Target: Viral A-type inclusion protein, from Dyadobacter (the sequence may be one domain of it)
Target sequence: MKQYLAIIFLFCLLGSCSDNKEQVNELEKEVLDTHDDVMAYMDDIMTLRNRIKKELASIDSLENEGIADNNGAQQRLTLQQLDDQLDQSDAQMMQWMRAYNGDSAKNLNTQEAMRYFEVEKEKIDQLKSNTEKSVQEVKTYFEKQNEH
Starting binder sequence: KFKKIIEIVEKLVEKYGFKHRISFDESLMTELGLLDKSIDFIVEYLIAKYGGDKVKEFVKELSEEVKKVLKE

Predicted structure:
Amino acid sequence: MKQYLAIIFLFCLLGSCSDNKEQVNELEKEVLDTHDDVMAYMDDIMTLRNRIKKELASIDSLENEGIADNNGAQQRLTLQQLDDQLDQSDAQMMQWMRAYNGDSAKNLNTQEAMRYFEVEKEKIDQLKSNTEKSVQEVKTYFEKQNEH
Amino acid sequence: KFKKIIEIVEKLVEKYGFKHRISFDESLMTELGLLDKSIDFIVEYLIAKYGGDKVKEFVKELSEEVKKVLKE
């Protein structure tokens, strides 16, 4: 009987905090779900960077053979810019993950925890938008190249 | 060795009940020398999603298994 009262008391304490923690947990889930959307681009990024590397090597080969023109020089500059954008997307994903401290933030009071996850949601939303833009720009570049 | 390391990562992810959306293409990783970077991404992703305390034993076991493969 007394040990059941201690268990009930502990559950009441958890229940008293659970409504506030549920809102915090839901916001963290939104943050992590958005991050999952960004991470789904990893295969695209790896594939596109490999293709850029191969295109740059082809341009270098033609220049070494003395077959250089303004189109090749412009293609190199554009491909380097596109690859830099993909590299920045990778670095921003790693930087966000290394700085993210969701477990510690959930130990804050509800108001402070909500503020933390609201800030992180804004960061990951921007990262998602930037990543989607960078990937789409590279895909569009290669689609136009196939049109001749 | 790359295939064995990829298999170890996926087996341990399943063992610990984790999920991730990072796929491996062994050919791309070999060509780009990105295996270490991809493992770092997976580890940091799991830490962000599940918390460092839950991932600690996964990282320890992964490091031990990878060391065995690299010594073979």
């Amino acid at each position: 009987m007394k040990q059941y009262l201690a268990i009930i008391f502990l559950f009441c304490l958890l229940g008293s905090c659970s409504d506030n923690k549920e809102q915090v947990n839901e916001l963290e889930k939104e943050v992590l779900d958005t991050h999952d959307d960004v991470m789904a681009y990893m295969d695209d990024i790896m594939t596109l960077r490999n293709r850029i590397k191969k295109e740059l090597a082809s341009i270098d080969s033609l220049e070494n053979e003395g077959i250089a023109d303004n189109n090749g020089a412009q293609q190199r500059l554009t491909l380097q810019q596109l690859d830099d954008q993909l590299d920045q997307s990778d670095a921003q994903m790693m930087q966000w993950m290394r700085a993210y401290n969701g477990d510690s933030a959930k130990n804050l009071n509800t108001q402070e925890a909500m503020r933390y996850f609201e800030v992180e949601k804004e960061k990951i939303d921007q990262l998602k938008s930037n990543t989607e833009k960078s990937v789409q720009e590279v895909k569009t570049y290669f689609e136009k190249q196939n049109e001749h | 060795k790359f295939k064995k390391i990829i298999e170890i990562v996926e087996k341990l992810v399943e063992k610990y009940g984790f999920k991730h959306r990072i796929s491996f293409d062994e050919s791309l990783m070999t060509e780009l020398g990105l295996l270490d970077k991809s493992i770092d991404f997976i580890v940091e992703y799991l830490i962000a999603k599940y918390g460092g305390d839950k991932v600690k034993e996964f990282v320890k076991e992964l490091s031990e298994e990878v060391k065995k493969v690299l010594k073979e």

The structures and binding effects described here are all computed, not measured.

### Mutant 1: Ile22→Met and Phe41→Leu

Ile22 lies in a loop of the binder and Phe41 in its third helix. The parent, here the starting binder, has no reliably modelled placement on the target, so neither residue can be assigned a contact. The two mutations together are predicted to leave the binder's hold on the target looser than the parent's. The mutant has no dependable placement either, so the contacts cannot explain the decline. Both changes exchange one apolar side chain for another, and their effects cannot be separated. The parent is retained.

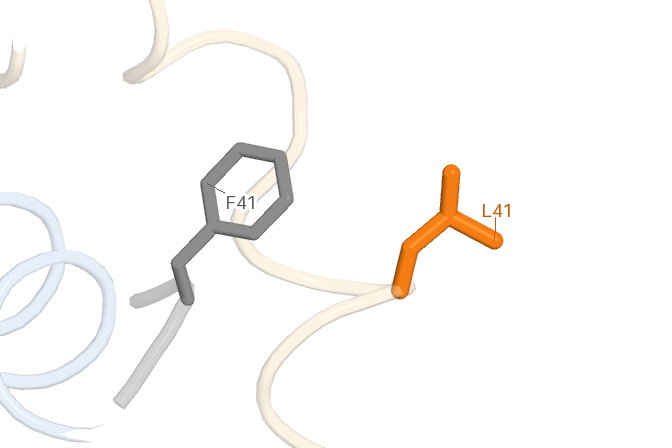
Close-up of Phe41→Leu, with the parent laid onto the mutant's pose: old side chain gray, new one orange, and no target residue (blue elsewhere) close enough to be drawn. In every panel, a dashed line is a polar contact in that particular model; only those that persist from model to model count as bonds in the text.

### Mutant 2: Tyr45→Arg

Tyr45 is also in the third helix, and its surroundings in the parent are equally uncertain. In terms of predicted binding, Tyr45→Arg is a step backward from the parent. The mutation replaces an aromatic ring with a long, positively charged chain, but without a trustworthy pose on either side, no contact can be named as lost or gained. The parent again stays in place.

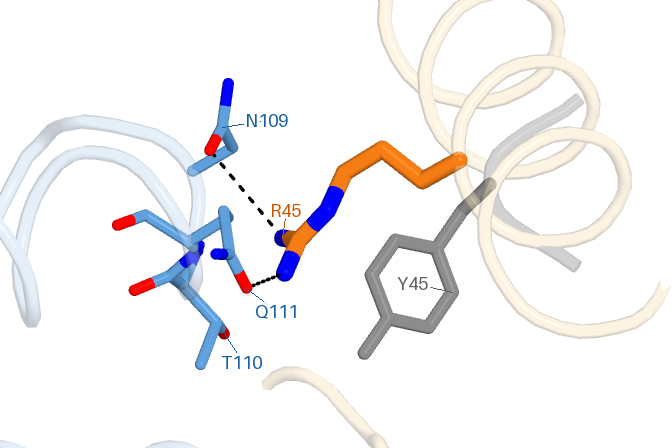
Close-up of Tyr45→Arg, with the parent laid onto the mutant's pose, near target residues Asn109, Thr110 and Gln111.

### Mutant 3: Ala48→Val

Ala48 sits one helical turn beyond position 44 in the third helix, and its small methyl group has no assignable partner in the parent. For Ala48→Val, the predicted affinity shows a large gain. The model now settles on a confident pose, in which Val48 rests against His35, Trp96, Met97 and Tyr100 of the target. A likely reason is that valine offers more apolar surface than alanine to this largely aromatic and apolar patch. This mutant becomes the parent.

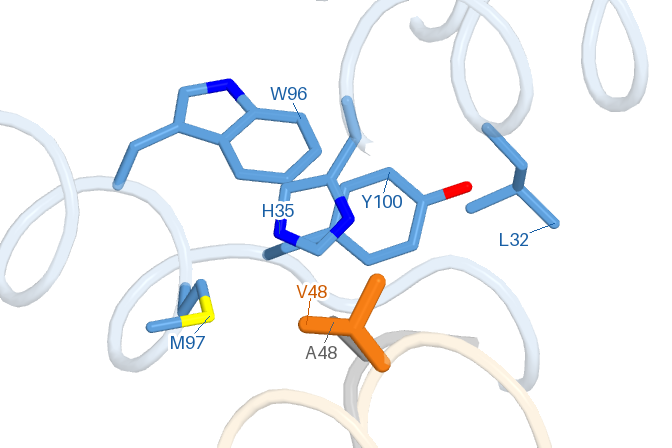
Close-up of Ala48→Val beside target residues Leu32, His35, Trp96, Met97 and Tyr100.

### Mutant 4: Ser27→Glu, Lys37→His, Phe41→Val and Glu44→Trp

Ser27, in the second helix, has no steady contact with the target. The other three residues are in the third helix. Lys37 pairs with target Asp90 but lies near the like charge of Arg49. Phe41 covers Met39, Met42, Asp90, Met93, Met94 and Met97, while Glu44 touches Met94 and Met97 and forms a salt bridge with Arg98.

The verdict on this mutant is an improved binder, by prediction. His37 hydrogen-bonds to Asp90 and also touches Met94. Val41 keeps only Met94, and Trp44 lies across Met94, Met97 and Arg98. Glu27 remains without a steady contact. Tryptophan's broad aromatic surface plausibly suits the methionines, although the gain belongs to the set as a whole. All four mutations enter the parent.

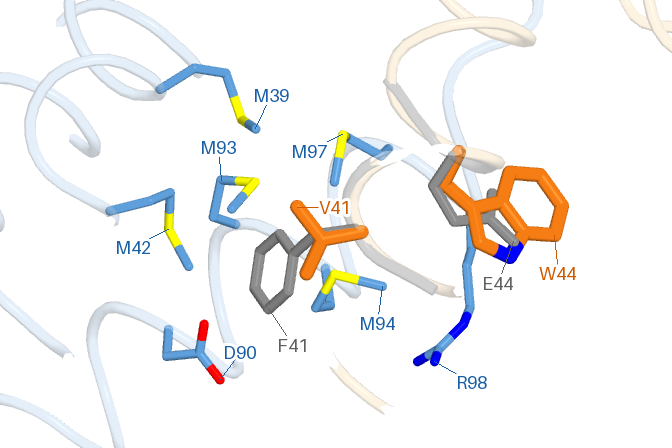
Close-up of Phe41→Val and Glu44→Trp among target residues Met39, Met42, Asp90, Met93, Met94, Met97 and Arg98.

### Mutant 5: Ile22→Glu, Val41→Phe, Trp44→Leu and Gly52→His

In the parent, Ile22 covers target Met39, Val41 meets Met94, and Trp44 spans Met94, Met97 and Arg98. Gly52, at the fourth helix, only grazes Asp103. Predicted engagement of the target wanes severely in this mutant.

Glu22 has no steady contact. Phe41 reaches Met39, Met94 and Met97, Leu44 retains all three of tryptophan's partners, and His52 hydrogen-bonds to Asp103 through both backbone and side chain. The pose shifts, however, and Leu28 loses Met46 and Asn50 while His37 loses its bond to Asp90. Placing a charge where Ile22 met a methionine may contribute, but the four effects are not separable. The parent is unchanged.

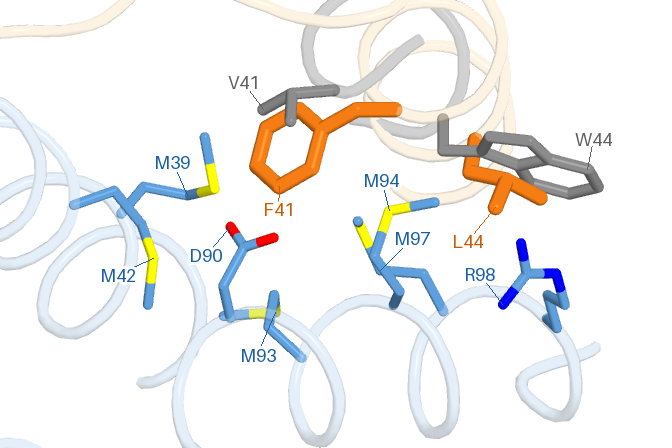
Close-up of Val41→Phe and Trp44→Leu near target residues Met39, Met42, Asp90, Met93, Met94, Met97 and Arg98.

### Mutant 6: Val48→Ile

Val48 of the parent lies against target Trp96, Met97 and Tyr100. Due to Val48→Ile, the interaction is predicted to be undermined, by a clear but not drastic margin. Ile48 touches the same three residues, and the binder's Arg21 even gains contact with target Asp36. The contact list therefore does not account for the loss. One possibility is that isoleucine's extra carbon is slightly too much bulk here. Val48 stays.

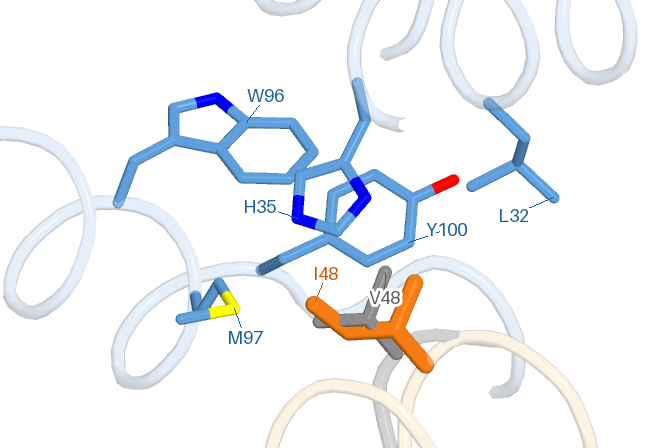
Close-up of Val48→Ile beside target residues Leu32, His35, Trp96, Met97 and Tyr100.

### Mutant 7: Gly51→Met

Gly51 occupies the loop between the third and fourth helices and makes only marginal contact with target Asp103. Gly51→Met is predicted to leave the binder's hold on the target far looser than the parent's. The confident pose disappears, so no new contacts can be read. Glycine has no side chain and tolerates backbone shapes that other residues resist, so a long side chain may disturb this loop. Gly51 is kept.

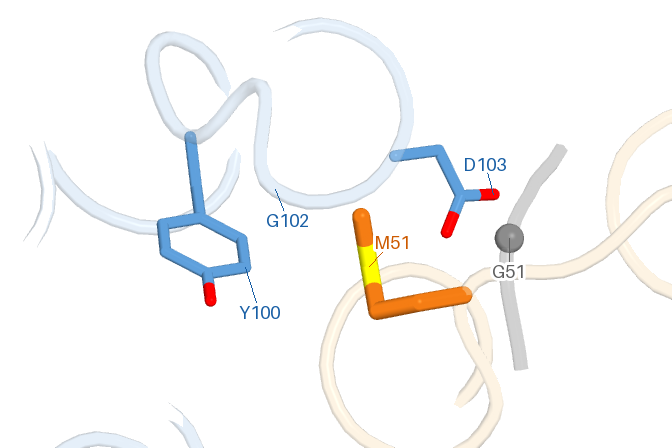
Close-up of Gly51→Met near target residues Tyr100, Gly102 and Asp103.

### Mutant 8: Leu28→Glu, Glu31→Phe, Asp40→Glu and Val48→Phe

Leu28 and Glu31 are in the second helix: the first covers target Met46 and Asn50, and the second hydrogen-bonds to Lys53 through its backbone. In the third helix, Asp40 forms a salt bridge with Arg98, and Val48 meets Trp96, Met97 and Tyr100.

In terms of predicted binding, this mutant is a large step backward from the parent. Glu28 pairs with Lys54 but gives up Met46. Phe31 lies on Lys53 and Lys54, Glu40 keeps Arg98 and adds Met94, and Phe48 adds Leu32 and His35. Trp44 loses Met97. More contacts at position 48 evidently do not rescue the set, and replacing apolar Leu28 with a charge is one plausible cost. None of the four is adopted.

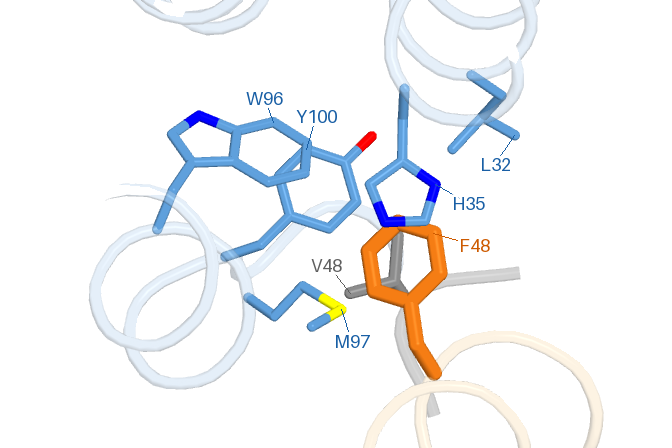
Close-up of Val48→Phe beside target residues Leu32, His35, Trp96, Met97 and Tyr100.

### Mutant 9: Leu28→Met and Glu31→Phe

The same two positions of the second helix change again, from Leu28 against target Met46 and Asn50, and from Glu31 with its backbone bond to Lys53. For this pair, the predicted affinity shows a loss. Met28 keeps Met46 but not Asn50, while Phe31 rests on Asn50 and Lys53. Phenylalanine cannot offer the negative charge that glutamate presents to this lysine-bearing stretch, which may matter, though Met28 may share the blame. The parent carries on.

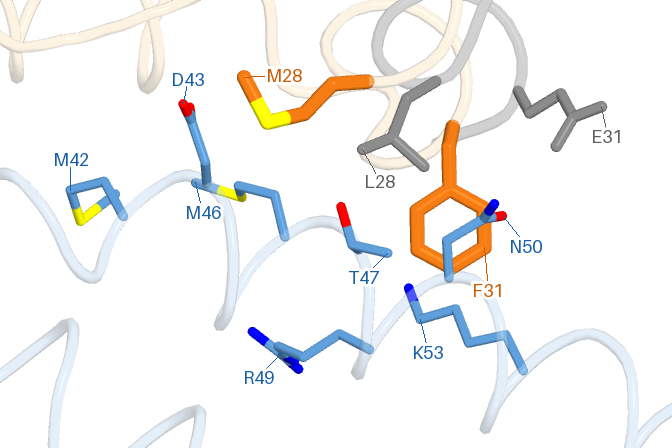
Close-up of Leu28→Met and Glu31→Phe near target residues Met42, Asp43, Met46, Thr47, Arg49, Asn50 and Lys53.

### Mutant 10: Leu28→Val and Asp40→Glu

Leu28 still covers target Met46 and Asn50, and Asp40 still pairs with Arg98. The verdict on this mutant is an improved binder, by prediction. Val28 retains both of leucine's partners. Glu40 keeps the salt bridge and also lies against Met94, consistent with its longer side chain. Elsewhere, Phe24 gains Met42 and Met46, and Leu32 gains Met46. Which mutation matters more is unresolved. Both are carried forward in the new parent.

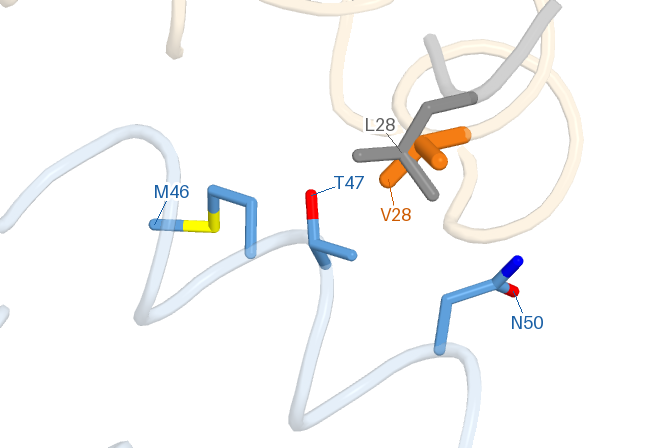
Close-up of Leu28→Val near target residues Met46, Thr47 and Asn50.

### Mutant 11: Phe24→Tyr, Glu31→Tyr, Leu32→Met and Tyr45→Glu

Loop residue Phe24 covers target Met42, Asp43 and Met46. Glu31 hydrogen-bonds to Asn50, makes a backbone bond to Lys53 and forms a salt bridge with Lys54. Leu32 meets Met46 and Asn50, and Tyr45 touches His35, Asp36 and Met39, with a hydrogen bond to Asp36.

Predicted engagement of the target wanes sharply, and no confident pose remains. Glu45 would bring negative charge toward Asp36, a likely source of repulsion, but four contact residues change at once. The parent stands.

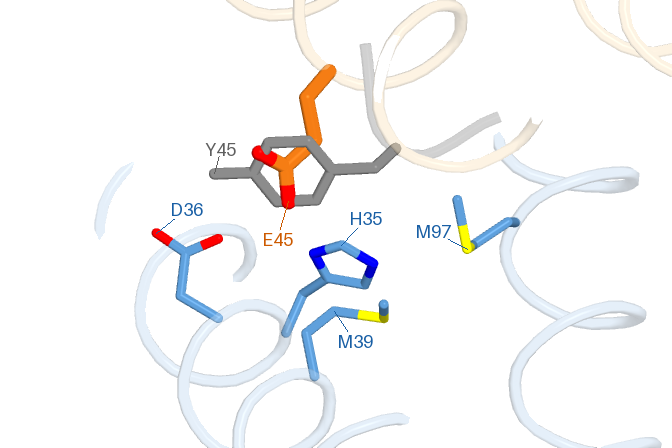
Close-up of Tyr45→Glu near target residues His35, Asp36, Met39 and Met97.

### Mutant 12: Ile22→Val, Glu40→Lys, Val48→Thr and Gly52→Ala

Ile22 rests on target Met39, Glu40 joins Met94 and Arg98, Val48 meets His35, Trp96, Met97 and Tyr100, and Gly52 grazes Asp103. Due to these mutations, the interaction is predicted to be badly undermined.

Val22 keeps Met39 and Ala52 changes little. Lys40 loses the salt bridge and nearly all of its contact with Met94, while Thr48 no longer reaches Met97. Lysine's positive charge probably repels Arg98, although the share of each mutation is unknown. The parent remains.

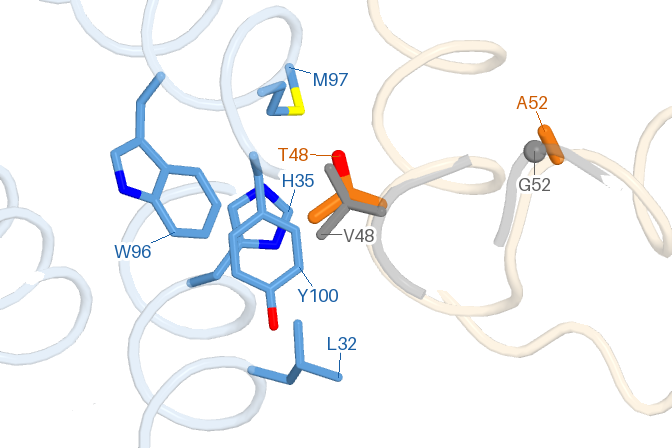
Close-up of Val48→Thr and Gly52→Ala, with target residues Leu32, His35, Trp96, Met97 and Tyr100.

### Mutant 13: Phe24→Val, Met29→Ala, Glu40→Pro and Val48→Ala

Phe24 covers target Met42, Asp43 and Met46, and Met29, in the second helix, also touches Met46. Glu40 holds Arg98 and Met94, and Val48 fills its place beside His35, Trp96, Met97 and Tyr100. This mutant's predicted hold on the target is far looser than the parent's, and its placement is no longer reliable. Three side chains shrink, and proline commonly disrupts a helix, so several causes are possible. The parent is kept.

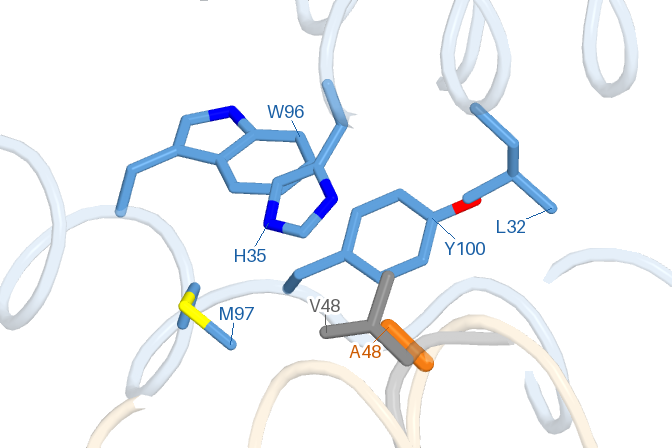
Close-up of Val48→Ala beside target residues Leu32, His35, Trp96, Met97 and Tyr100.

### Mutant 14: Val48→Lys

Val48 again starts from His35, Trp96, Met97 and Tyr100 of the target. In terms of predicted binding, Val48→Lys is a large step backward from the parent. The confident pose is lost. Here a single mutation is responsible, and the likely reason is that a charged chain is poorly suited to a largely apolar and aromatic patch. Val48 is retained.

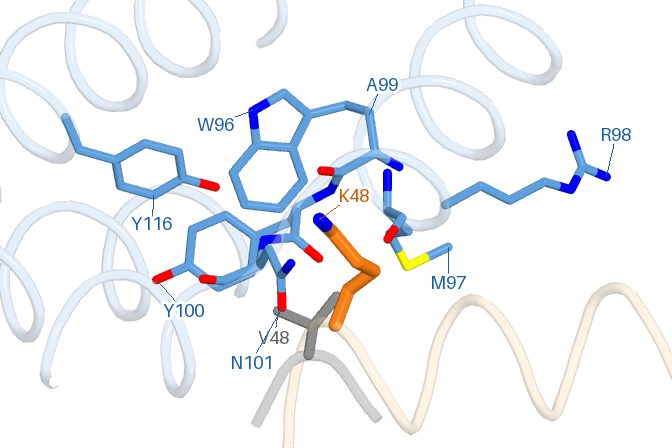
Close-up of Val48→Lys, with the mutant laid onto the parent's pose, near target residues Trp96, Met97, Arg98, Ala99, Tyr100, Asn101 and Tyr116.

### Mutant 15: Met29→Lys, Tyr45→Phe, Lys49→Phe and Asp53→Gln

Met29 touches target Met46. Tyr45 lies against His35, Asp36 and Met39 and hydrogen-bonds to Asp36, which also pairs with Lys49 in the third helix. Asp53, in the fourth, barely reaches Asp103. For this mutant, the predicted affinity shows a large loss.

Lys29 gains a salt bridge with Asp43 and keeps Met46. Phe45 retains His35 and Met39 but not Asp36, and Phe49 finds no steady partner. Target Asp36 thus loses both its hydrogen bond and its salt bridge, a plausible cause within a mixed set. The parent does not change.

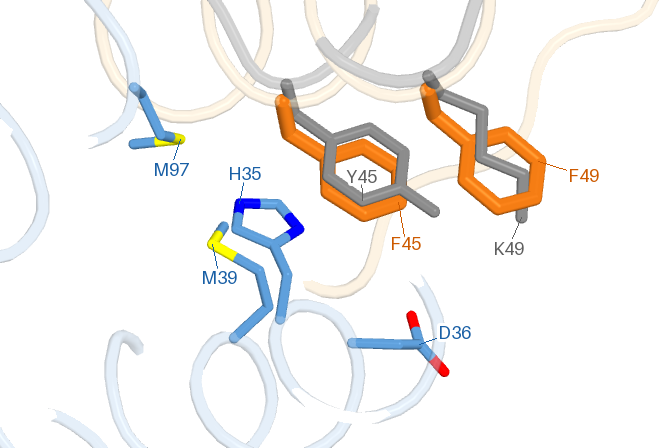
Close-up of Tyr45→Phe and Lys49→Phe near target residues His35, Asp36, Met39 and Met97.

### Mutant 16: Glu31→Asp, Tyr45→Glu, Val48→Ile and Asp53→Glu

Glu31 engages target Asn50, Lys53 and Lys54; Tyr45 engages His35, Asp36 and Met39; Val48 engages His35, Trp96, Met97 and Tyr100; Asp53 hardly touches Asp103. The verdict on this mutant is a severely impaired binder, by prediction.

The pose shifts. Asp31 keeps only a salt bridge, now with Lys53. Glu45 holds Met39 but sits close to the like charge of Asp36, and Ile48 loses Trp96. Ile22 and Phe24 also lose methionine contacts. Repulsion at Asp36 is a reasonable suspect, not an isolated cause. The parent persists.

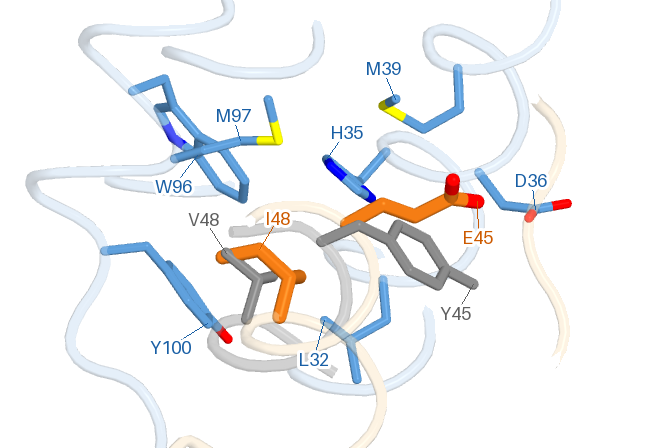
Close-up of Val48→Ile and Tyr45→Glu near target residues Leu32, His35, Asp36, Met39, Trp96, Met97 and Tyr100.

### Mutant 17: Ser23→Pro and Glu31→Asp

Loop residue Ser23 scarcely meets target Asp43, while Glu31 has its hydrogen bond to Asn50, backbone bond to Lys53 and salt bridge with Lys54. Predicted engagement of the target wanes, plainly but not drastically. Pro23 now lies against Asp43, and Asp31 keeps both hydrogen bonds but loses the salt bridge. Aspartate's shorter side chain may explain that loss, while Phe24 also gives up Met46. The parent is not replaced.

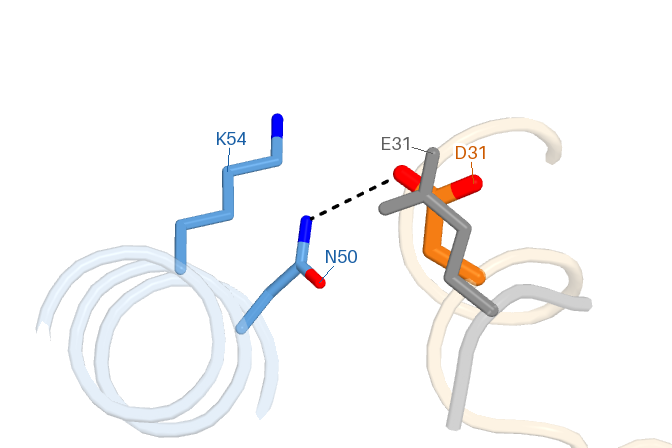
Close-up of Glu31→Asp near target residues Asn50 and Lys54.

### The best design and what this target favors

The overall best is mutant 10, which combines the mutations of mutants 3, 4 and 10 and is predicted to bind far better than the starting binder.

Final binder sequence: KFKKIIEIVEKLVEKYGFKHRISFDEEVMTELGLLDHSIEVIVWYLIVKYGGDKVKEFVKELSEEVKKVLKE

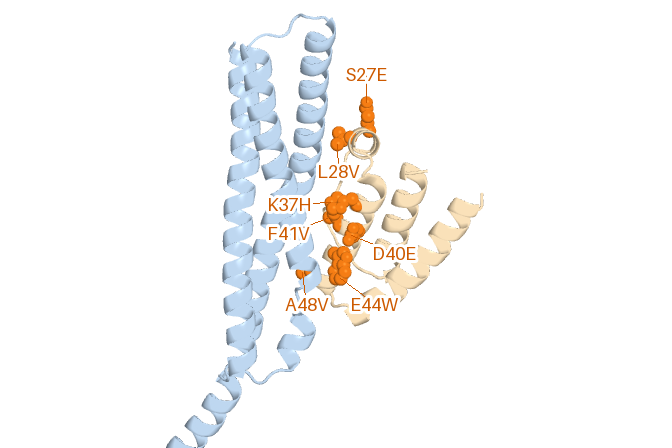
The whole final complex, with the target pale blue, the binder pale orange, and the side chains that differ from the start shown as orange spheres.

The predictions favor a binder whose third helix carries much of the interface. Position 48 has the clearest evidence: it wants a mid-sized apolar side chain, and valine fares best against His35, Trp96, Met97 and Tyr100. Isoleucine alone is worse, lysine alone far worse, and sets containing alanine, threonine or phenylalanine also fail.

Near Met94, Met97 and Arg98, the model favors broad Trp44 beside acidic Glu40, with lysine at 40 best avoided. Tyr45 and Lys49 both serve target Asp36, so a polar aromatic and a positive charge suit them, and an acid at 45 looks unfavorable. His37 supplies a hydrogen bond to Asp90.

On the second helix and the loop before it, Phe24, Val28, Met29 and Leu32 offer apolar surface around Met46, while Glu31 answers Asn50, Lys53 and Lys54. Most of these preferences come from mutations made together and remain tentative. Gly51 is firmer: methionine there, tested alone, costs the confident pose. Finally, added contacts are no guarantee of a better prediction, as mutants 5 and 8 show.